The target is a phage tail terminator family protein from Fusobacterium, possibly a single domain of it.

Target sequence: MKWIDIRNALNKIISEKLKVNPYSEDIDNIKKPCFYIDLIGYKKEFNSEHRELKTIDIDVIYYPKTNGKLTNAEILENLENLDNALEIEGRKVLQVLDRFLTLRNTDIKIVDRVGHYVFSLSLYDLYGKTVDYELIKDLKLRF

Starting binder sequence: QSLKEKFKEIYKKYGAYAPDDIFENIVLALIFNSKNGIDFEKAFKLMIRNLPDVDDPEIMLKVAEEMLKAFEEYLKKQ

Modelled complex:
């Protein structure tokens, strides 16, 4: 699973559920109000010869339209809307392609009139020479 | 007994451990990808990509096979 798959899943939630413009590639061409998806950390740990653990730290940044006394209220409302949208059946989970990933260590804050929704995703992936799982077709799962 | 709890029992049988949220996420993925019937190749690949702390390919196959059998029985009851 690639970063772009995770980014696309977040873009879809922000645009379709929140009806706010998502950006992720060109900060200089954003139109406020918006969310900007920022990859802040990417770590790989080798679990075995065949398996890696990926840890991905994400900052979903909210740029408000207003600039005044109500700006913090706008930011908090939109961060809360994002938090609620990142939930499936009462759990903080993001669907990315055919997988479901738990959001961990969520931190919601306002810094210098900009909103931050920070979290981590952890996932296992196979790496190197893949074990040939095509043999599953010959499994008598007698399902 | 829930499908999650059955998966946890299978994992424990083979001396492996994962947090509850791992099993809940596997259950969600299996149900989502099986709405129009089971594709066993796809479901197997999905399961072994999500299996923490199972490094031996032979054990990985056995765990995934038993979890898929439990999932098939779950679907028969739906």
């Amino acid at each position: 699973m690639k970063w772009i798959d995770i980014r696309n899943a977040l873009n879809k939630i922000i645009s379709e559920k929140l009806k706010v413009n998502p950006y992720s590639e060109d900060i200089d061409n954003i139109k406020k109000p918006c969310f900007y998806i920022d990859l802040i950390g990417y770590k790989k740990e080798f679990n075995s010869e065949h398996r890696e653990l990926k840890t991905i730290d994400i900052d979903v940044i909210y740029y408000p339209k207003t600039n005044g006394k109500l700006t913090n209220a706008e930011i908090l409302e939109n961060l809360e809307n994002l938090d609620n949208a990142l939930e499936i059946e009462g759990r903080k989970v993001l669907q990315v392609l055919d997988r479901f990933l738990t959001l961990r260590n969520t931190d919601i804050k306002i810094v210098d009139r900009v909103g931050h929704y920070v979290f981590s995703l952890s996932l296992y992936d196979l790496y190197g020479k893949t074990v040939d799982y095509e043999l599953i077709k010959d499994l008598k799962l007698r399902f | 007994q829930s499908l999650k709890e059955k998966f946890k029992e299978i994992y424990k049988k083979y001396g492996a451990y994962a947090p509850d949220d791992i099993f809940e996420n596997i259950v969600l993925a299996l149900i989502f990808n099986s709405k129009n019937g089971i594709d066993f190749e796809k479901a197997f690949k999905l399961m072994i990509r999500n299996l923490p702390d199972v490094d031996d390919p032979e054990i990985m196959l056995k765990v995934a096979e038993e979890m898929l059998k439990a999932f098939e029985e779950y679907l028969k009851k739906q």

All structures and outcomes here are computed predictions, and none has been measured.

The first variant swaps binder residues N to H at position 25 and F to L at position 40. With both in place, predicted binding is much weaker than for the running best, here the starting design. N25, in helix 2, hydrogen-bonds to target R91, T102 and the backbone of F100. Histidine keeps only the T102 partner, and the binder shifts. L40, in helix 3, still meets target F143, so the broken network is the likelier cause, though neither swap is tested alone.

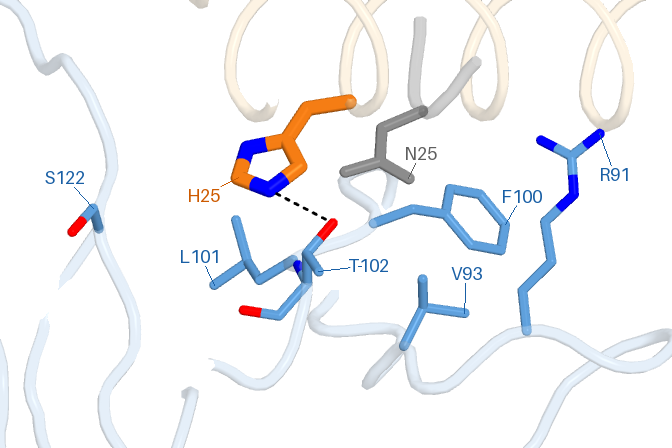
N to H at binder position 25 near target R91, F100 and T102, with the old side chain gray, the new one orange and target residues blue. In every panel, a dashed line is a polar contact in that particular model; the text counts only contacts that most of the models share.

The next variant has E to D at position 24 and N to W at position 50. Taken together, they appear to disfavor binding strongly in the model. D24 preserves the salt bridge to target R91. In the loop after helix 3, W50 gives up a hydrogen bond to target R99, lying against Y124 and bonding to R51 through its backbone. The binder moves and its N25 loses target R91, perhaps to make room for the bulky ring.

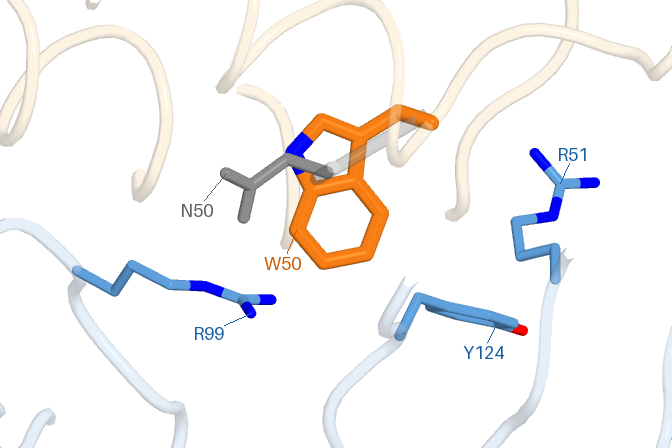
N to W at binder position 50, with target R51, R99 and Y124.

With N to D at position 25 and E to V at position 72, predicted binding falls. D25 forms a salt bridge with target R91 and still bonds to T102, but loses the F100 backbone. Aspartate lacks asparagine's side-chain hydrogen-bond donor, which may matter more than the added charge. V72, in helix 4, makes closer contact with target F143, and its share of the result is unclear.

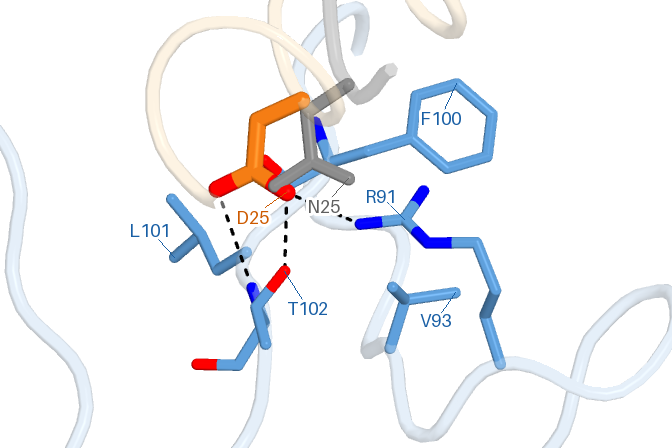
N to D at binder position 25, with target R91, F100 and T102.

Against the running best, I to L at position 48 is predicted to leave binding about the same. This residue ends helix 3 and keeps its backbone hydrogen bond to target R51, while its side chain trades target Y133 for V131. Either branched hydrophobic residue seems to serve, and isoleucine stays.

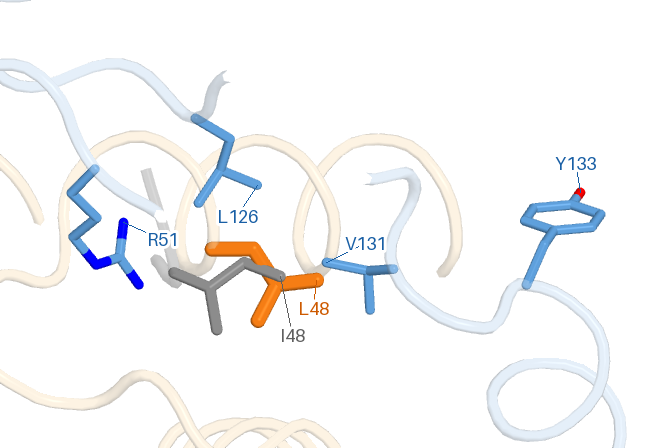
I to L at binder position 48, with target R51, V131 and Y133.

A variant with E to R at position 41 and E to A at position 72 seems binding-neutral in the prediction. In helix 3, E41 sits near the similarly charged target E134. Arginine reaches target I136 but approaches K140, plausibly exchanging one repulsion for another. Position 72 only grazes target F143 either way, and neither swap is kept.

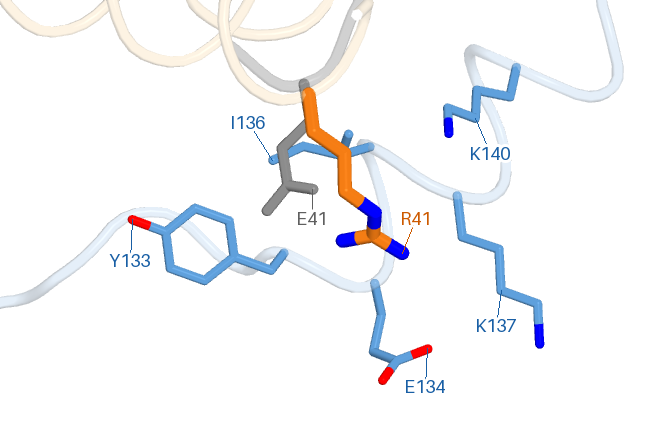
E to R at binder position 41, with target E134, I136 and K140.

With E to M at position 24 and D to P at position 55 in place, predicted binding is far weaker than for the running best. Methionine cannot form E24's salt bridge to target R91, and proline restricts the loop where D55 meets target S48. The variant cannot be placed reliably on the target, so its contacts are unknown and these explanations remain guesses.

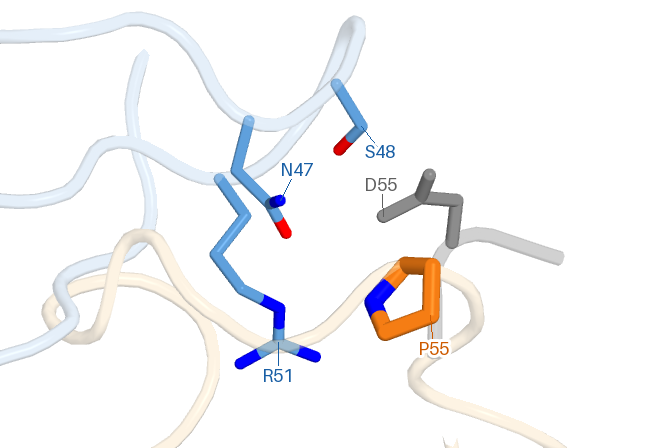
D to P at binder position 55, laid onto the earlier design's pose, with target N47, S48 and R51.

Taken together, K to E at position 45 and R to L at position 49 appear to favor binding in the model. R49, in the loop, holds a positive charge near target R99. Leucine removes that charge, nestles against target R99, D125 and L126, and bonds to R99 through its backbone. E45, in helix 3, now reaches target L126, and binder K42 gains a salt bridge with target D98. Relieved repulsion is a plausible reason, though the credit belongs to the pair. This variant becomes the running best.

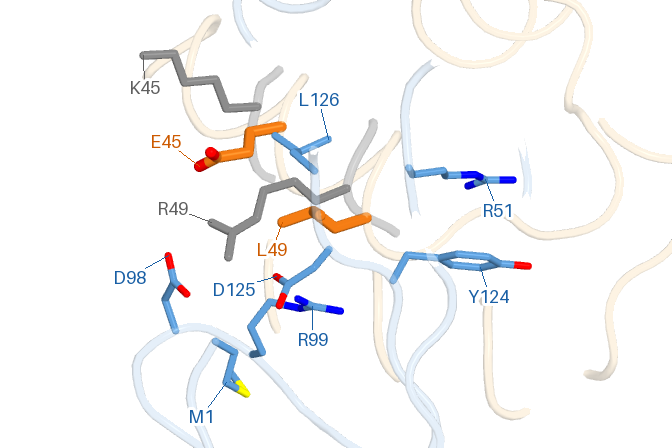
R to L at binder position 49 and K to E at position 45, with target D98, R99, D125 and L126.

With D to V at position 53, predicted binding falls. This loop aspartate only brushes target R51, and valine has no consistent partner. The contacts do not explain the loss, although valine may suit the loop's shape less well.

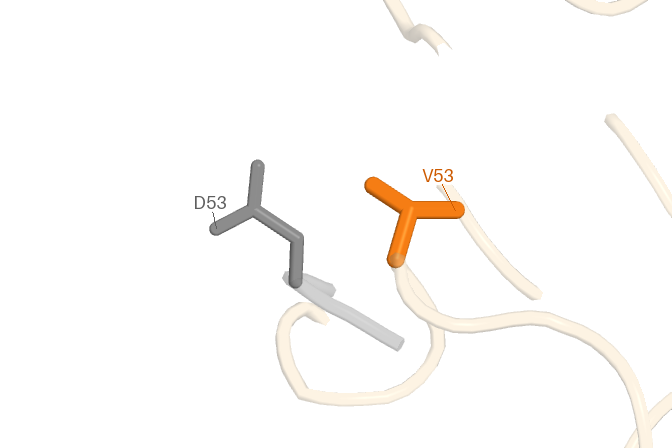
D to V at binder position 53, with no target residue near enough to draw.

Against the running best, L to Q at position 28 is predicted to make a poorer binder. Both residues rest on target F100 from helix 2, and glutamine adds a hydrogen bond to target R91. Farther off, binder L61 and L68 lose target L139. The new bond apparently does not repay putting a polar amide against an aromatic ring.

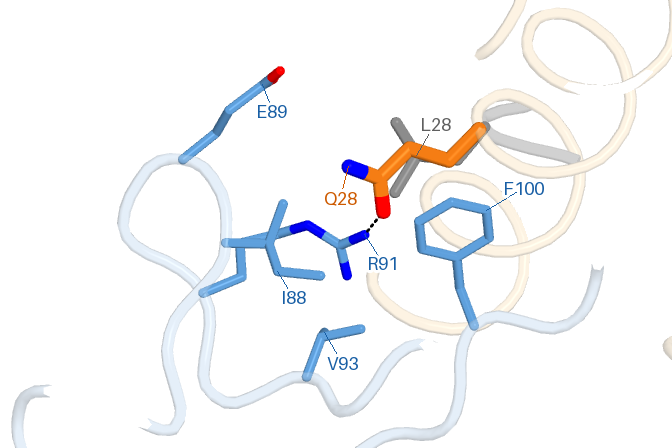
L to Q at binder position 28, with target R91, V93 and F100.

The swap of D to E at position 21 seems to hurt predicted binding. From helix 2, D21 hydrogen-bonds to target T102 and forms a salt bridge with R104. Glutamate keeps the bridge but merely touches T102, suggesting that the extra methylene spoils the hydrogen bond's geometry.

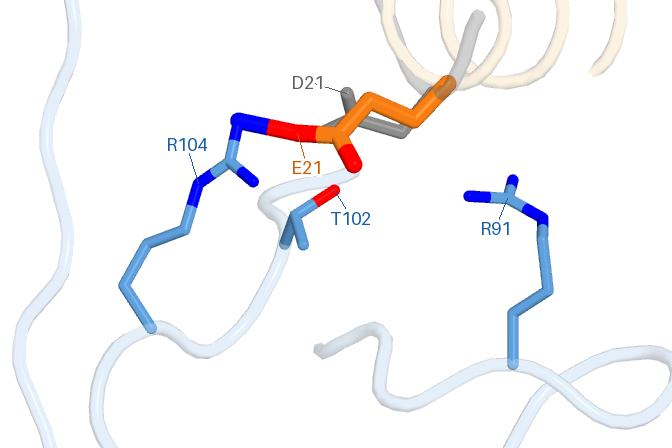
D to E at binder position 21, with target T102 and R104.

With P to A at position 52 in place, predicted binding is stronger than for the running best. Alanine retains proline's contact with target Y124, and the backbones of binder A52 and V54 both gain hydrogen bonds to target R51, while binder L49 loses its bond to target R99. Removing the proline ring probably lets the loop settle around the target's R51. The swap joins the running best.

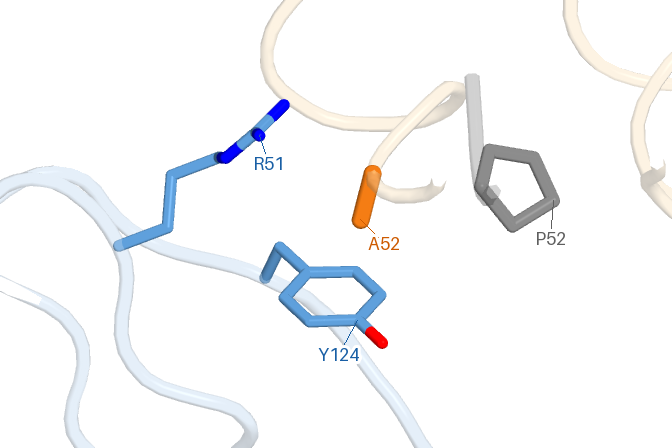
P to A at binder position 52, with target R51 and Y124.

Taken together, D to V at position 53 and E to K at position 65 appear to disfavor binding strongly in the model. In helix 4, E65 forms a salt bridge with target R142. Lysine pairs with target D138 instead but puts a positive charge beside R142. V53 hardly meets the target, and binder D55 loses its salt bridge to target R51. Valine alone was already unfavorable, so the charge reversal need not explain the whole loss.

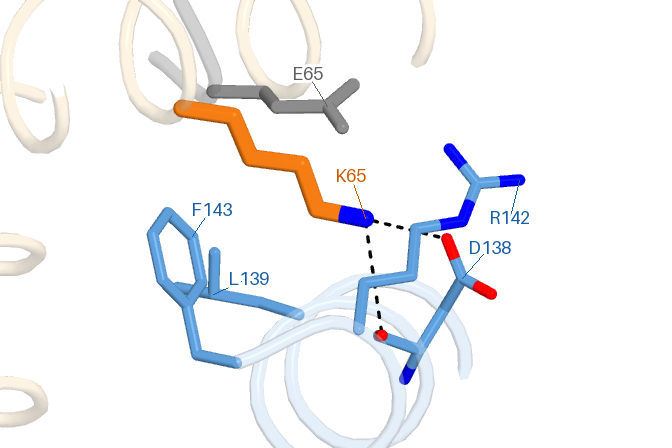
E to K at binder position 65, with target D138, L139 and R142.

With E to F at position 24 and P to E at position 57, predicted binding falls steeply. F24 spreads over target E89, R91 and V93 but forfeits the salt bridge, and binder N25 also loses its bond to target R91. E57, in helix 4, hydrogen-bonds to target S48 and H50 but lies near the negative E49. Either electrostatic cost could outweigh the new contacts.

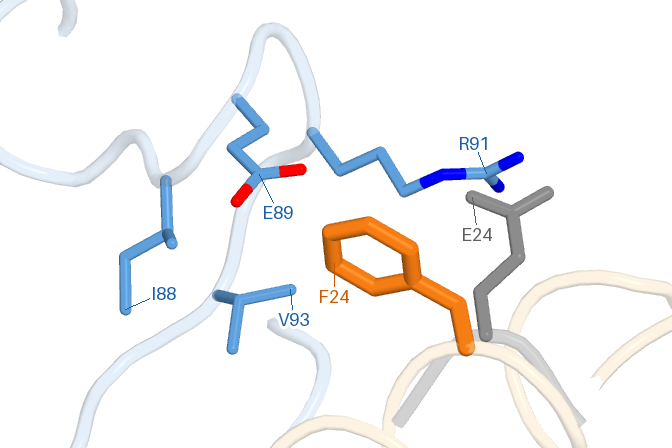
E to F at binder position 24, with target E89, R91 and V93.

Against the running best, I to Q at position 48 with M to R at position 60 is predicted to make a much poorer binder. Q48 loses the backbone bond to target R51 and turns toward V131 and D132. M60, in helix 4, has no consistent partner, whereas arginine pairs with target D132 near the positive K129. The binder is displaced, and its D21 and N25 lose bonds to target T102 and R91, so the disruption appears to spread.

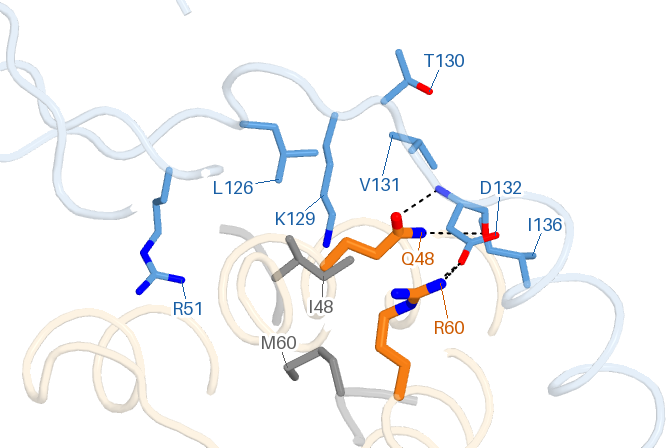
I to Q at binder position 48 and M to R at position 60, with target R51, K129, V131 and D132.

The combination of D to E at position 55 and E to V at position 72 seems to hurt predicted binding. E55 exchanges the loop's salt bridge to target R51 for a hydrogen bond to N47. V72 again meets target F143, but the pair still comes out behind, plausibly because of the lost bridge.

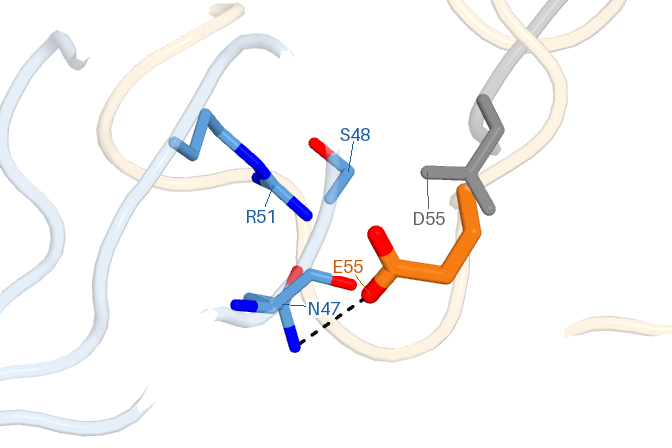
D to E at binder position 55, with target N47, S48 and R51.

With only M to R at position 60 in place, predicted binding is far weaker than for the running best. Arginine again forms a salt bridge with target D132, but this time crowds target R51. This swap is enough for a large loss without Q48, and in both variants it lands near a positive target residue, which suggests repulsion.

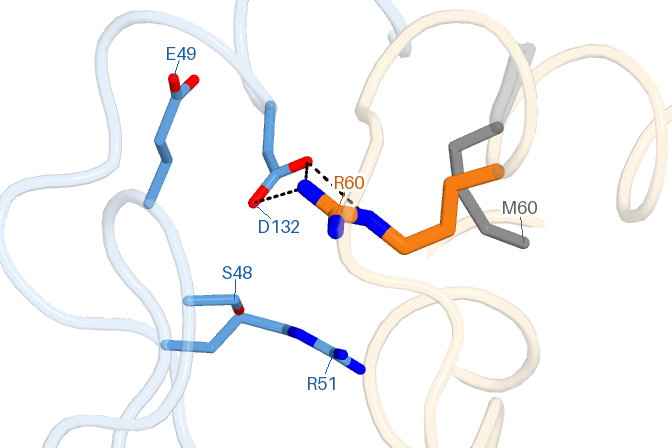
M to R at binder position 60, with target R51 and D132.

Taken on its own, D to E at position 55 appears to disfavor binding strongly in the model. The salt bridge to target R51 disappears again, and glutamate only skims target N47, S48 and R51. Since the charge is unchanged, length is the likely problem. The milder loss alongside V72 hints that valine offsets some of it.

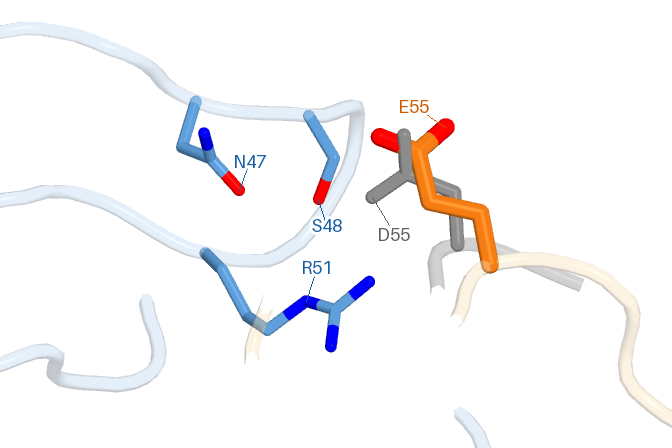
D to E alone at binder position 55, with target N47, S48 and R51.

With N to L at position 33 and L to N at position 46, predicted binding rises. Both old residues have only marginal contact with target D98. Now L33, in helix 2, rests against it, and N46, in helix 3, hydrogen-bonds to it. Binder F32 regains target Q95, while binder L49 leaves target R99 and gains R51 and Y124. The polar group seems better placed for the target's aspartate at position 46, though neither swap is isolated. Both are carried forward.

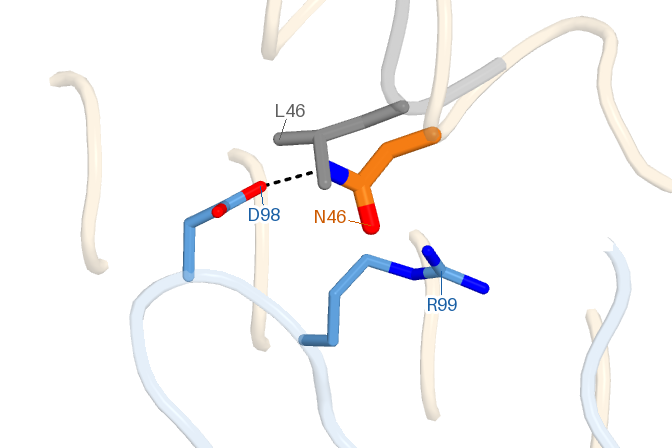
L to N at binder position 46, with target D98 and R99.

That variant is the best overall and is predicted, with a confidently modelled interface, to bind far better than the start. It carries the new binder residues L33, E45, N46, L49 and A52.

Final binder sequence: QSLKEKFKEIYKKYGAYAPDDIFENIVLALIFLSKNGIDFEKAFENMILNLADVDDPEIMLKVAEEMLKAFEEYLKKQ

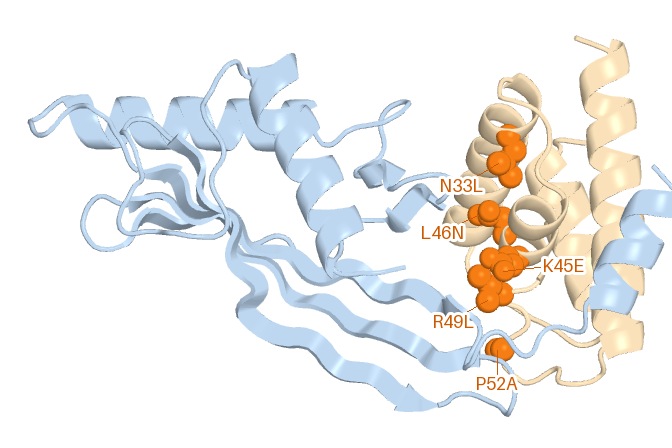
The whole final complex, with the target pale blue, the binder pale orange and side chains that differ from the start as orange spheres.

The predictions favor a helix 2 fitted closely around target R91, F100 and T102. That means a short acid at binder position 21, an asparagine that both donates and accepts hydrogen bonds at 25, and a hydrophobic side chain at 28. An acid at 24 pairs with target R91, although it was only changed alongside other swaps. Target D98 appears well served by binder L33 and N46 together.

In the loop, the predictions favor presenting backbone groups to target R51, with alanine over proline at binder position 52 and aspartates at 53 and 55. Binder L49, introduced with E45, covers target Y124 to L126 without a positive charge, and position 48 accepts isoleucine or leucine. Beyond the loop, binder F40, F44, L61 and L68 give hydrophobic cover to target L135, I136, L139 and F143, though these positions are largely untested, and binder E65 pairs with target R142.

The predictions disfavor lengthening the acids at binder positions 21 and 55, making 28 polar, and placing positive side chains beside the target's arginines, most clearly at 60. A new salt bridge or hydrogen bond is not expected to help if it displaces a well-fitted contact or brings like charges together.